# Antibody mutations at the surface of a bacterial YCII-related protein

The antibody Fv covers a mostly helical surface on a bacterial YCII-related domain-containing protein, where hydrophobic side chains lie among acidic and basic ones. All structures and effects are computed by comparing predicted interfaces, and none is measured.

Target sequence: MQFLIFLYDATDAGAQERRARIRPDHLKRAEHFQHANHLLIGGALLNDAGDVIGSAAAIQFDTRAELDEWFNTDPYKLGNVWARMEVHNFRVAPHYNIQPIIKETH

Starting design: VH: QVQLVQSGAEVKKPGSSVKVSCKASGYDIARYYTSWVRQAPGQGLEWIGGIIHVLRITNYNAKFQGRVTITVDKSTTTAYMELSSLRSEDTAVYFCARSDFMKIGFAMDVWGQGTTVTVSS VL: DIQMTQSPSSLSASVGDRVTITCKASQSISKFVAWYQQKPGKAPKFLIYANKPDKSGVPDRFSGSGSGTDFTLTISSLQPEDFATYFCQQVFSLPFTFGQGTKLEIK

Here is the predicted structure of the unmutated complex.
Amino acid sequence: MQFLIFLYDATDAGAQERRARIRPDHLKRAEHFQHANHLLIGGALLNDAGDVIGSAAAIQFDTRAELDEWFNTDPYKLGNVWARMEVHNFRVAPHYNIQPIIKETH
Amino acid sequence: QVQLVQSGAEVKKPGSSVKVSCKASGYDIARYYTSWVRQAPGQGLEWIGGIIHVLRITNYNAKFQGRVTITVDKSTTTAYMELSSLRSEDTAVYFCARSDFMKIGFAMDVWGQGTTVTVSS
Amino acid sequence: DIQMTQSPSSLSASVGDRVTITCKASQSISKFVAWYQQKPGKAPKFLIYANKPDKSGVPDRFSGSGSGTDFTLTISSLQPEDFATYFCQQVFSLPFTFGQGTKLEIK
């Protein structure tokens, strides 16, 4: 299943510092999910001034439940960087040549 | 190989504090989520809080907010849980546990042996 | 907070029996439940995460099932070493709450 997601940052005065501090470990986890073909594209959401206000991604999982667990256990969620996730069912256009999820043995 | 070893049993008076240690070996404690869980005599398990030190993330169960402090000393590879303003109902075995959240979410795959804390007057 | 309610609180069974232990969440936790075994005087032992047994040392007789709010731990053929207390835990969102436990005793 493919999703288009928007992840909105907390708006308190310390939120940008938390995002900057946690970002290296968030990106390392994102790279892991990108290499497994879960994360198709990801990036920062910006306001008109170019300030970061959140994240957006096209992401795939076998179930919505796996997406929800991914969100609830991300370093940005645990560290109060992301306040909320907005989820849309999505279909990536065919010419992007999306590869199937790589399953790790458990 | 991967192991958590906790400090010994403690007997405390009401109103005092206790600090339990949890020494990790075989991995870098600062890079994993370490939880603290307690079990009163004959009772179930209660999650107290947890920490990922490198991210400066500390999470507390609201029940213990204001009385508990969870820390990591990276130089000694040791986690600590300090519970203040002790009461008789804080009598329990206190466990530390690790989660490999990249593989098993916040399930706790490695546990310390437990530390008995007795609060009596 | 998400409450986890286990049933039964205790149960007696014989070696070779099939046993089921249930856990109910107060709201949907998807499949994100963990199961633990605890013997007297010992720390809990991790068994199952999200219905997937720990591949290092959990016997095949242990299985987990369920999604949403209703979860089941099954022991297909009870062995003498399986007499213990079993706990569920939701690992979906903070705080990561436990069920009250199910004591499994020899009949």

HC and LC mark the binder's heavy and light chains, and residues without either label belong to the target. Numbering is sequential along each chain.

## HC I57M + HC K103D

The first variant, HC I57M + HC K103D, scores below the start. In CDR-H2, HC Ile57 rests against Ile22, Leu78 and Gly79, while HC Lys103 in CDR-H3 only grazes His106. The variant cannot be placed reliably, so its contacts are unknown, and either mutation could be responsible.

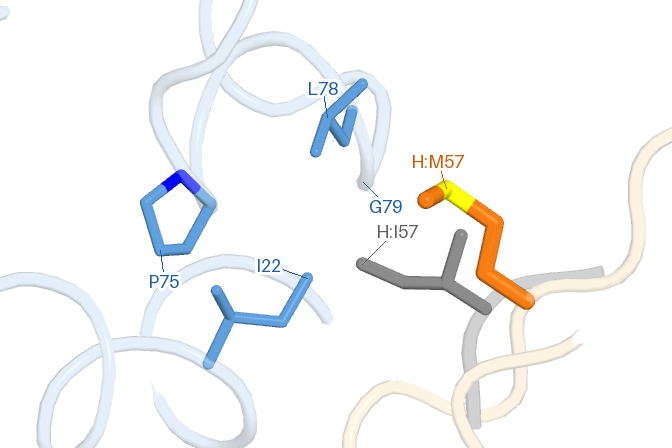
HC I57M beside Ile22, Pro75, Leu78 and Gly79, with the old side chain gray, the new one orange and target residues blue. Only one of the repeated predictions is pictured each time, with dashes for its possible hydrogen bonds; some don't hold up in repeat predictions, and the text doesn't count them.

## HC F101Y

HC F101Y scores far above the start and becomes the best design so far. This CDR-H3 ring lies against Pro75 as phenylalanine and lightly touches Asp25 and Pro75 as tyrosine, while LC Ser30 loses Ala65. A hydroxyl may suit the neighboring carboxylate, although such light contacts do not explain the size of the gain.

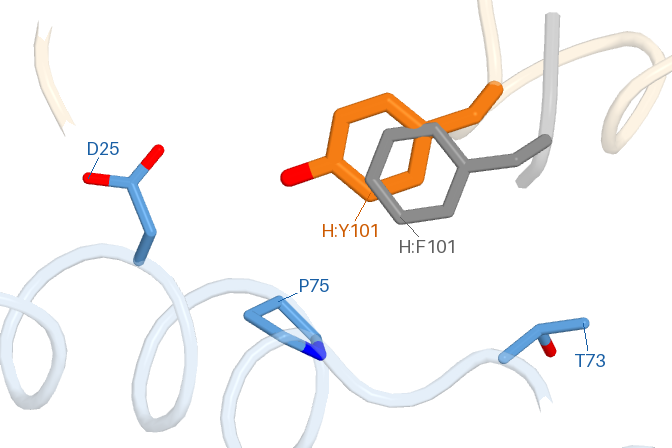
HC F101Y with Asp25, Thr73 and Pro75.

## HC I104P + LC V91A

Adding HC I104P + LC V91A gives a variant that scores above the best design so far, and both are carried forward. HC Ile104 has no stable contact, whereas proline meets Phe33 and may stiffen CDR-H3. Nearby, HC Tyr101 settles against Asp25, and HC Met102 trades His32 for Asp25 and Lys28. HC Ile57 loses Pro75. LC position 91 skims Glu69 and Thr73 with either side chain, and its share of the gain is unknown.

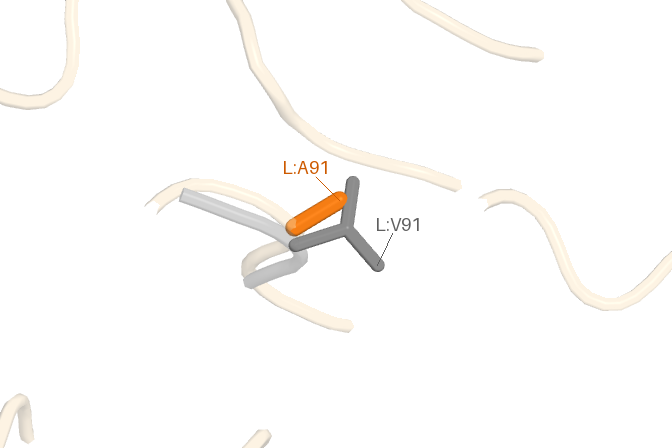
LC V91A, with no target residue near enough to draw.

## LC S93D

LC S93D scores about level with the best design so far and is not adopted. Serine and aspartate both lie against Asn72, so this CDR-L3 position appears to tolerate a negative charge without profiting from it.

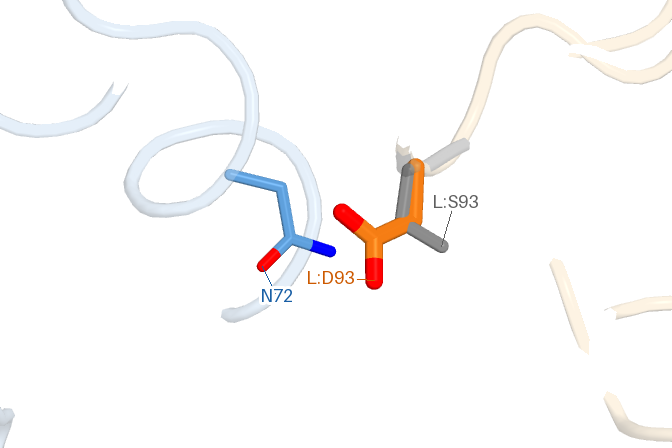
LC S93D next to Asn72.

## HC L55Y + LC D54E + LC S93D

Together, HC L55Y + LC D54E + LC S93D score far below the best design so far. In CDR-H2, HC Tyr55 keeps leucine's backbone hydrogen bond to Arg21 and contacts with Ile22 and Asp25, adding packing against Arg21. LC position 54 stays off the target, and LC position 93 stays on Asn72. Since LC S93D is neutral alone, the bulky tyrosine is a plausible cause, though no lost contact shows why.

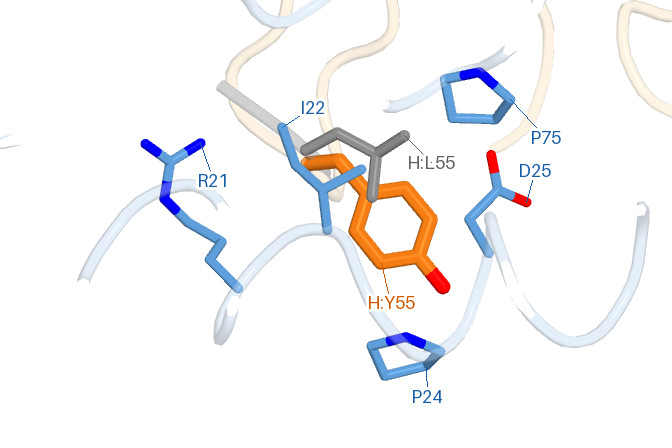
HC L55Y among Arg21, Ile22, Pro24, Asp25 and Pro75.

## HC H53A

With HC H53A, the variant roughly ties the best design so far, which stays in place. Neither histidine nor alanine holds a contact with the target here, suggesting that this CDR-H2 side chain contributes little.

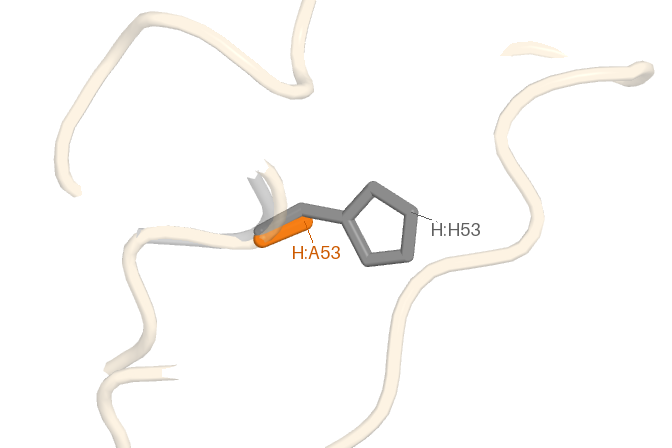
HC H53A, with no target residue in drawing range.

## HC L55Y + LC K52N

The pair HC L55Y + LC K52N scores far below the best design so far. HC Tyr55 retains leucine's contacts, adding packing against Arg21 and a hydrogen bond to Asp25. In CDR-L2, LC Asn52 reaches His106, where lysine has no lasting contact. These gains leave the drop unexplained, but two poor variants sharing HC L55Y suggest that the ring fits badly.

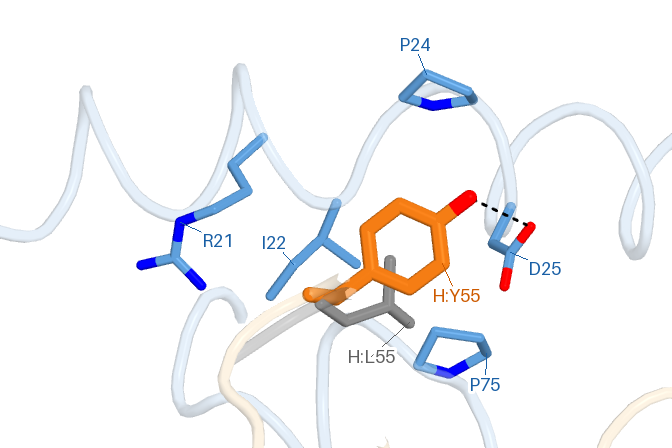
HC L55Y shown with Arg21, Ile22 and Asp25.

## HC R56D + HC F106L + LC S93D

HC R56D + HC F106L + LC S93D scores above the best design so far and replaces it. HC Arg56 forms a salt bridge with Glu17 but also presses against the like-charged Arg21. Aspartate gives up both contacts, possibly relieving repulsion. The smaller HC Leu106 still covers Thr73 and Leu78, and LC Asp93 stays on Asn72.

CDR-H2 also rearranges: HC Ile52 gains Pro75 and Leu78, HC Ile57 leaves Ile22, and HC Leu55 gains Arg18 while losing Asp25 and its backbone bond to Arg21. Neither HC mutation is tested alone, so the credit belongs to the set.

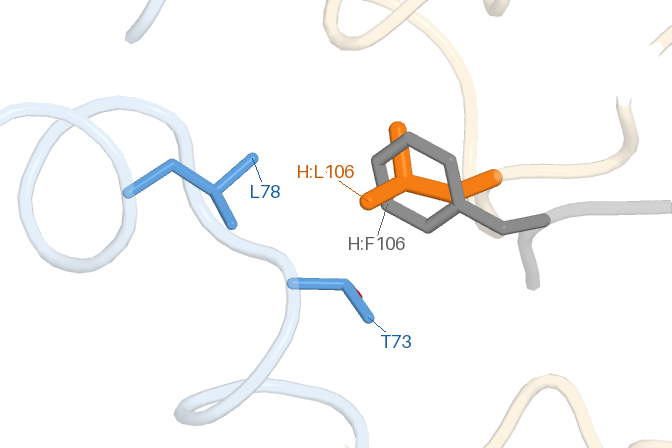
HC F106L beside Thr73 and Leu78.

## LC K31T + LC F92T

The variant with LC K31T + LC F92T scores far below the best design so far. In CDR-L3, LC Phe92 spans Ala65, Asp68 and Glu69 and makes a backbone hydrogen bond to Asn72. Threonine keeps only Glu69. LC position 31 has no stable contact either way, so the lost coverage probably matters most, despite a new backbone bond from HC Gly105 to Glu69.

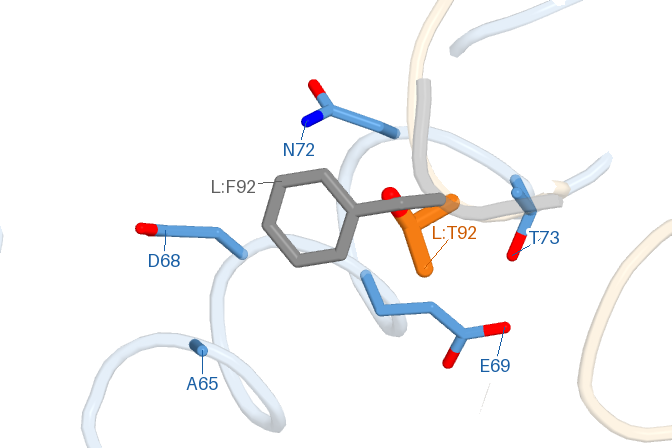
LC F92T with Ala65, Asp68, Glu69 and Asn72.

## HC I52D + HC Y101N + LC L94D

Combining HC I52D + HC Y101N + LC L94D puts the variant far below the best design so far. Beforehand, HC Ile52 covers Ile22, Pro75 and Leu78, and LC Leu94 brushes Leu78. HC Tyr101 lies against Ile22, Asp25 and Pro75 and hydrogen-bonds to Asp25. No dependable pose emerges afterward. A likely reason is that small polar or charged groups shed water poorly against a hydrophobic patch.

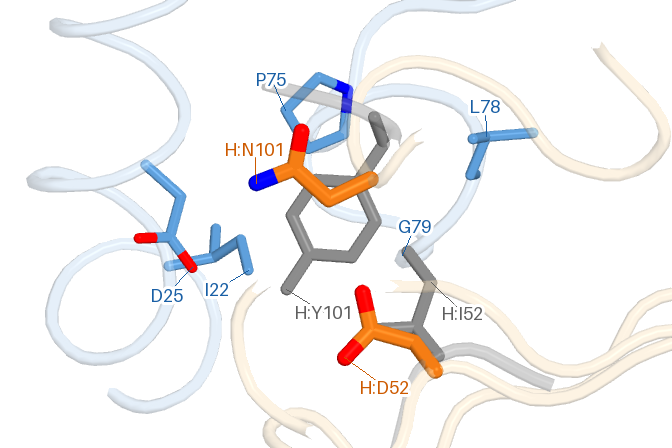
HC Y101N and HC I52D, laid onto the earlier design's pose, near Ile22, Asp25, Pro75 and Leu78.

## HC L55I + HC Y101N

HC L55I + HC Y101N also scores far below the best design so far. HC Asn101 loses all of tyrosine's contacts and only grazes Arg29. HC Ile55 keeps Ile22 but exchanges Arg18 and Gly79 for Asp25 and a backbone bond to Arg21. HC Ile52 loses Pro75 and Leu78, while HC Ile57 moves onto Ile22 and Pro75. Both the missing ring and the shifted CDR-H2 may contribute.

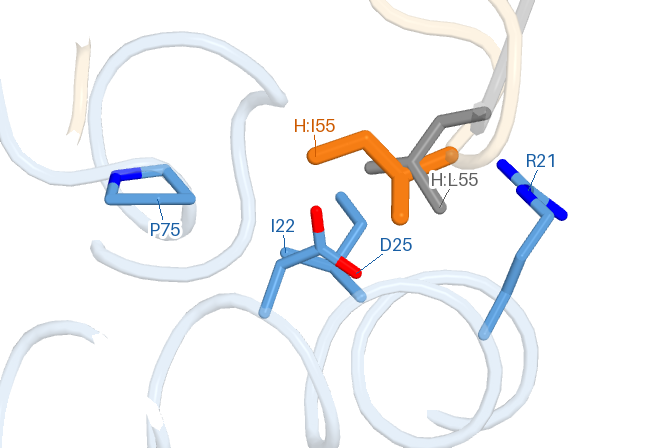
HC L55I, with the old binder laid onto the new pose, near Arg21, Ile22, Asp25 and Pro75.

## HC V54Y + LC Y49R

With HC V54Y + LC Y49R, the design scores far below the best design so far. HC Val54 makes a backbone hydrogen bond to Arg21, which tyrosine merely brushes. In the framework, LC Arg49 loses tyrosine's faint contact with Glu69 and forms no salt bridge. HC Leu55 leaves Arg18 and Gly79, and HC Arg31 nears the like-charged Lys28. These changes may outweigh gains such as a bond from HC His53 to Asp25.

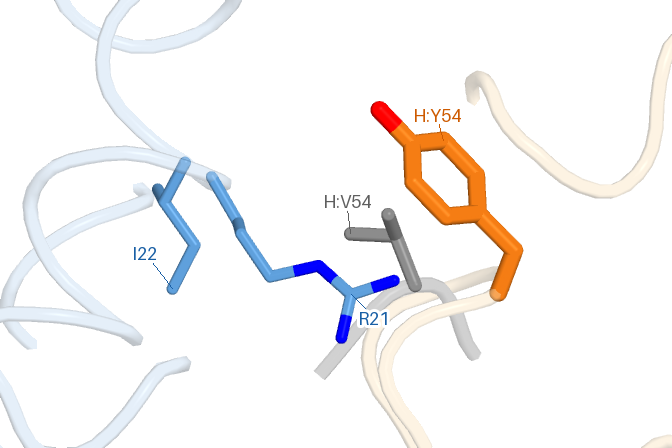
HC V54Y beside Arg21 and Ile22.

## HC R31G + HC V54P + HC L55I

The triple mutation HC R31G + HC V54P + HC L55I scores below the best design so far. Glycine removes the salt bridge between HC Arg31 in CDR-H1 and Asp25. HC Pro54 keeps the backbone bond to Arg21 and adds Ile22, while HC Ile55 swaps Arg18 for Arg21. The lost charge pair is a plausible cost, though it is not isolated.

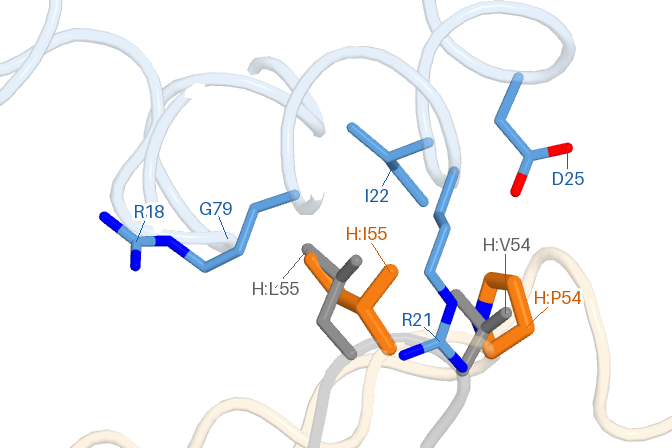
HC L55I and HC V54P among Arg18, Arg21, Ile22, Asp25 and Gly79.

## HC I52V + HC Y101W + LC F92K

HC I52V + HC Y101W + LC F92K lands far below the best design so far. The shorter HC Val52 retains only Leu78. HC Trp101 gains Leu78 and a backbone bond to Arg29, but loses Ile22 and the hydrogen bond to Asp25. LC Lys92 gives up the ring's contacts and scarcely reaches Asn72, and HC Pro104 leaves His32 and Phe33. The cost may be spread over several sites.

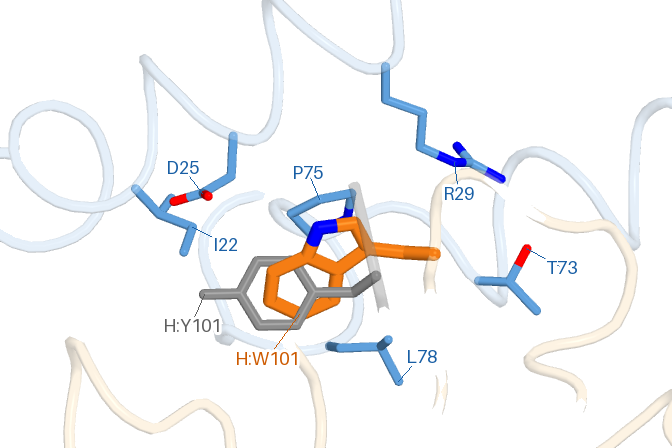
HC Y101W with Ile22, Asp25, Arg29, Pro75 and Leu78.

## LC F32Y + LC Y49N + LC F92N

The variant carrying LC F32Y + LC Y49N + LC F92N scores below the best design so far. In CDR-L1, LC Tyr32 keeps Glu69 but loses Glu66, and LC Asn49 no longer brushes Glu69. LC Asn92 preserves the backbone bond to Asn72 without covering Ala65, Asp68 or Glu69. LC Ser30 picks up Glu66 and Glu69, apparently too little to replace the aromatic packing.

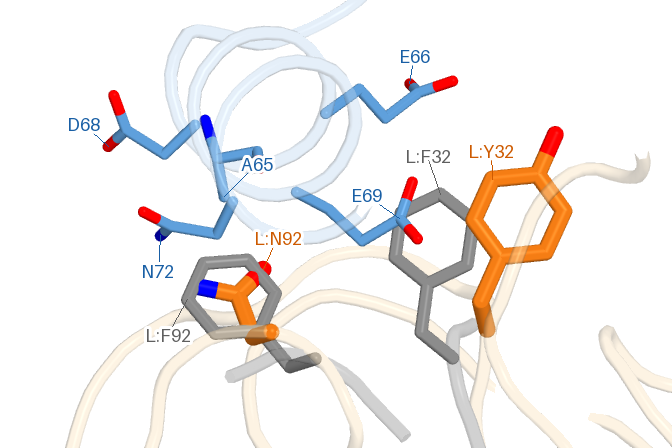
LC F92N and LC F32Y with Ala65, Glu66, Asp68, Glu69 and Asn72.

## HC R56D + HC F101Y + HC I104P + HC F106L + LC V91A + LC S93D

The overall best design carries these six mutations. It scores far above the start, and its interface is predicted with confidence.

Final design: VH: QVQLVQSGAEVKKPGSSVKVSCKASGYDIARYYTSWVRQAPGQGLEWIGGIIHVLDITNYNAKFQGRVTITVDKSTTTAYMELSSLRSEDTAVYFCARSDYMKPGLAMDVWGQGTTVTVSS VL: DIQMTQSPSSLSASVGDRVTITCKASQSISKFVAWYQQKPGKAPKFLIYANKPDKSGVPDRFSGSGSGTDFTLTISSLQPEDFATYFCQQAFDLPFTFGQGTKLEIK

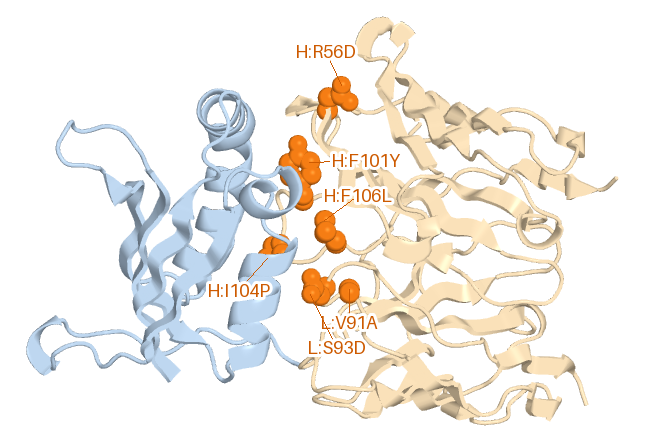
The whole final complex, with the target pale blue, the binder pale orange and side chains that differ from the start as orange spheres.

## What this target wants from a binder

The predictions favor hydrophobic cover over Ile22, Pro75, Leu78 and Gly79, supplied by HC Ile52, HC Leu55, HC Ile57 and HC Leu106. Tyrosine at HC position 101 has the clearest support, as the only gain from a single mutation. In the final model, its ring meets this patch and it hydrogen-bonds to Asp25.

Evidence from combined mutations favors a positive HC Arg31 opposite Asp25, a compact HC Val54 by Arg21, and HC Pro104 against His32 and Phe33. Along the acidic helix from Ala65 to Asn72, the predictions prefer the aromatic LC Phe32 and LC Phe92.

They argue against tyrosine at HC positions 54 and 55, small polar replacements at HC positions 52 and 101, loss of the ring at LC position 92, and possibly arginine at HC position 56 beside Arg21. Extra contacts alone do not ensure stronger predicted binding.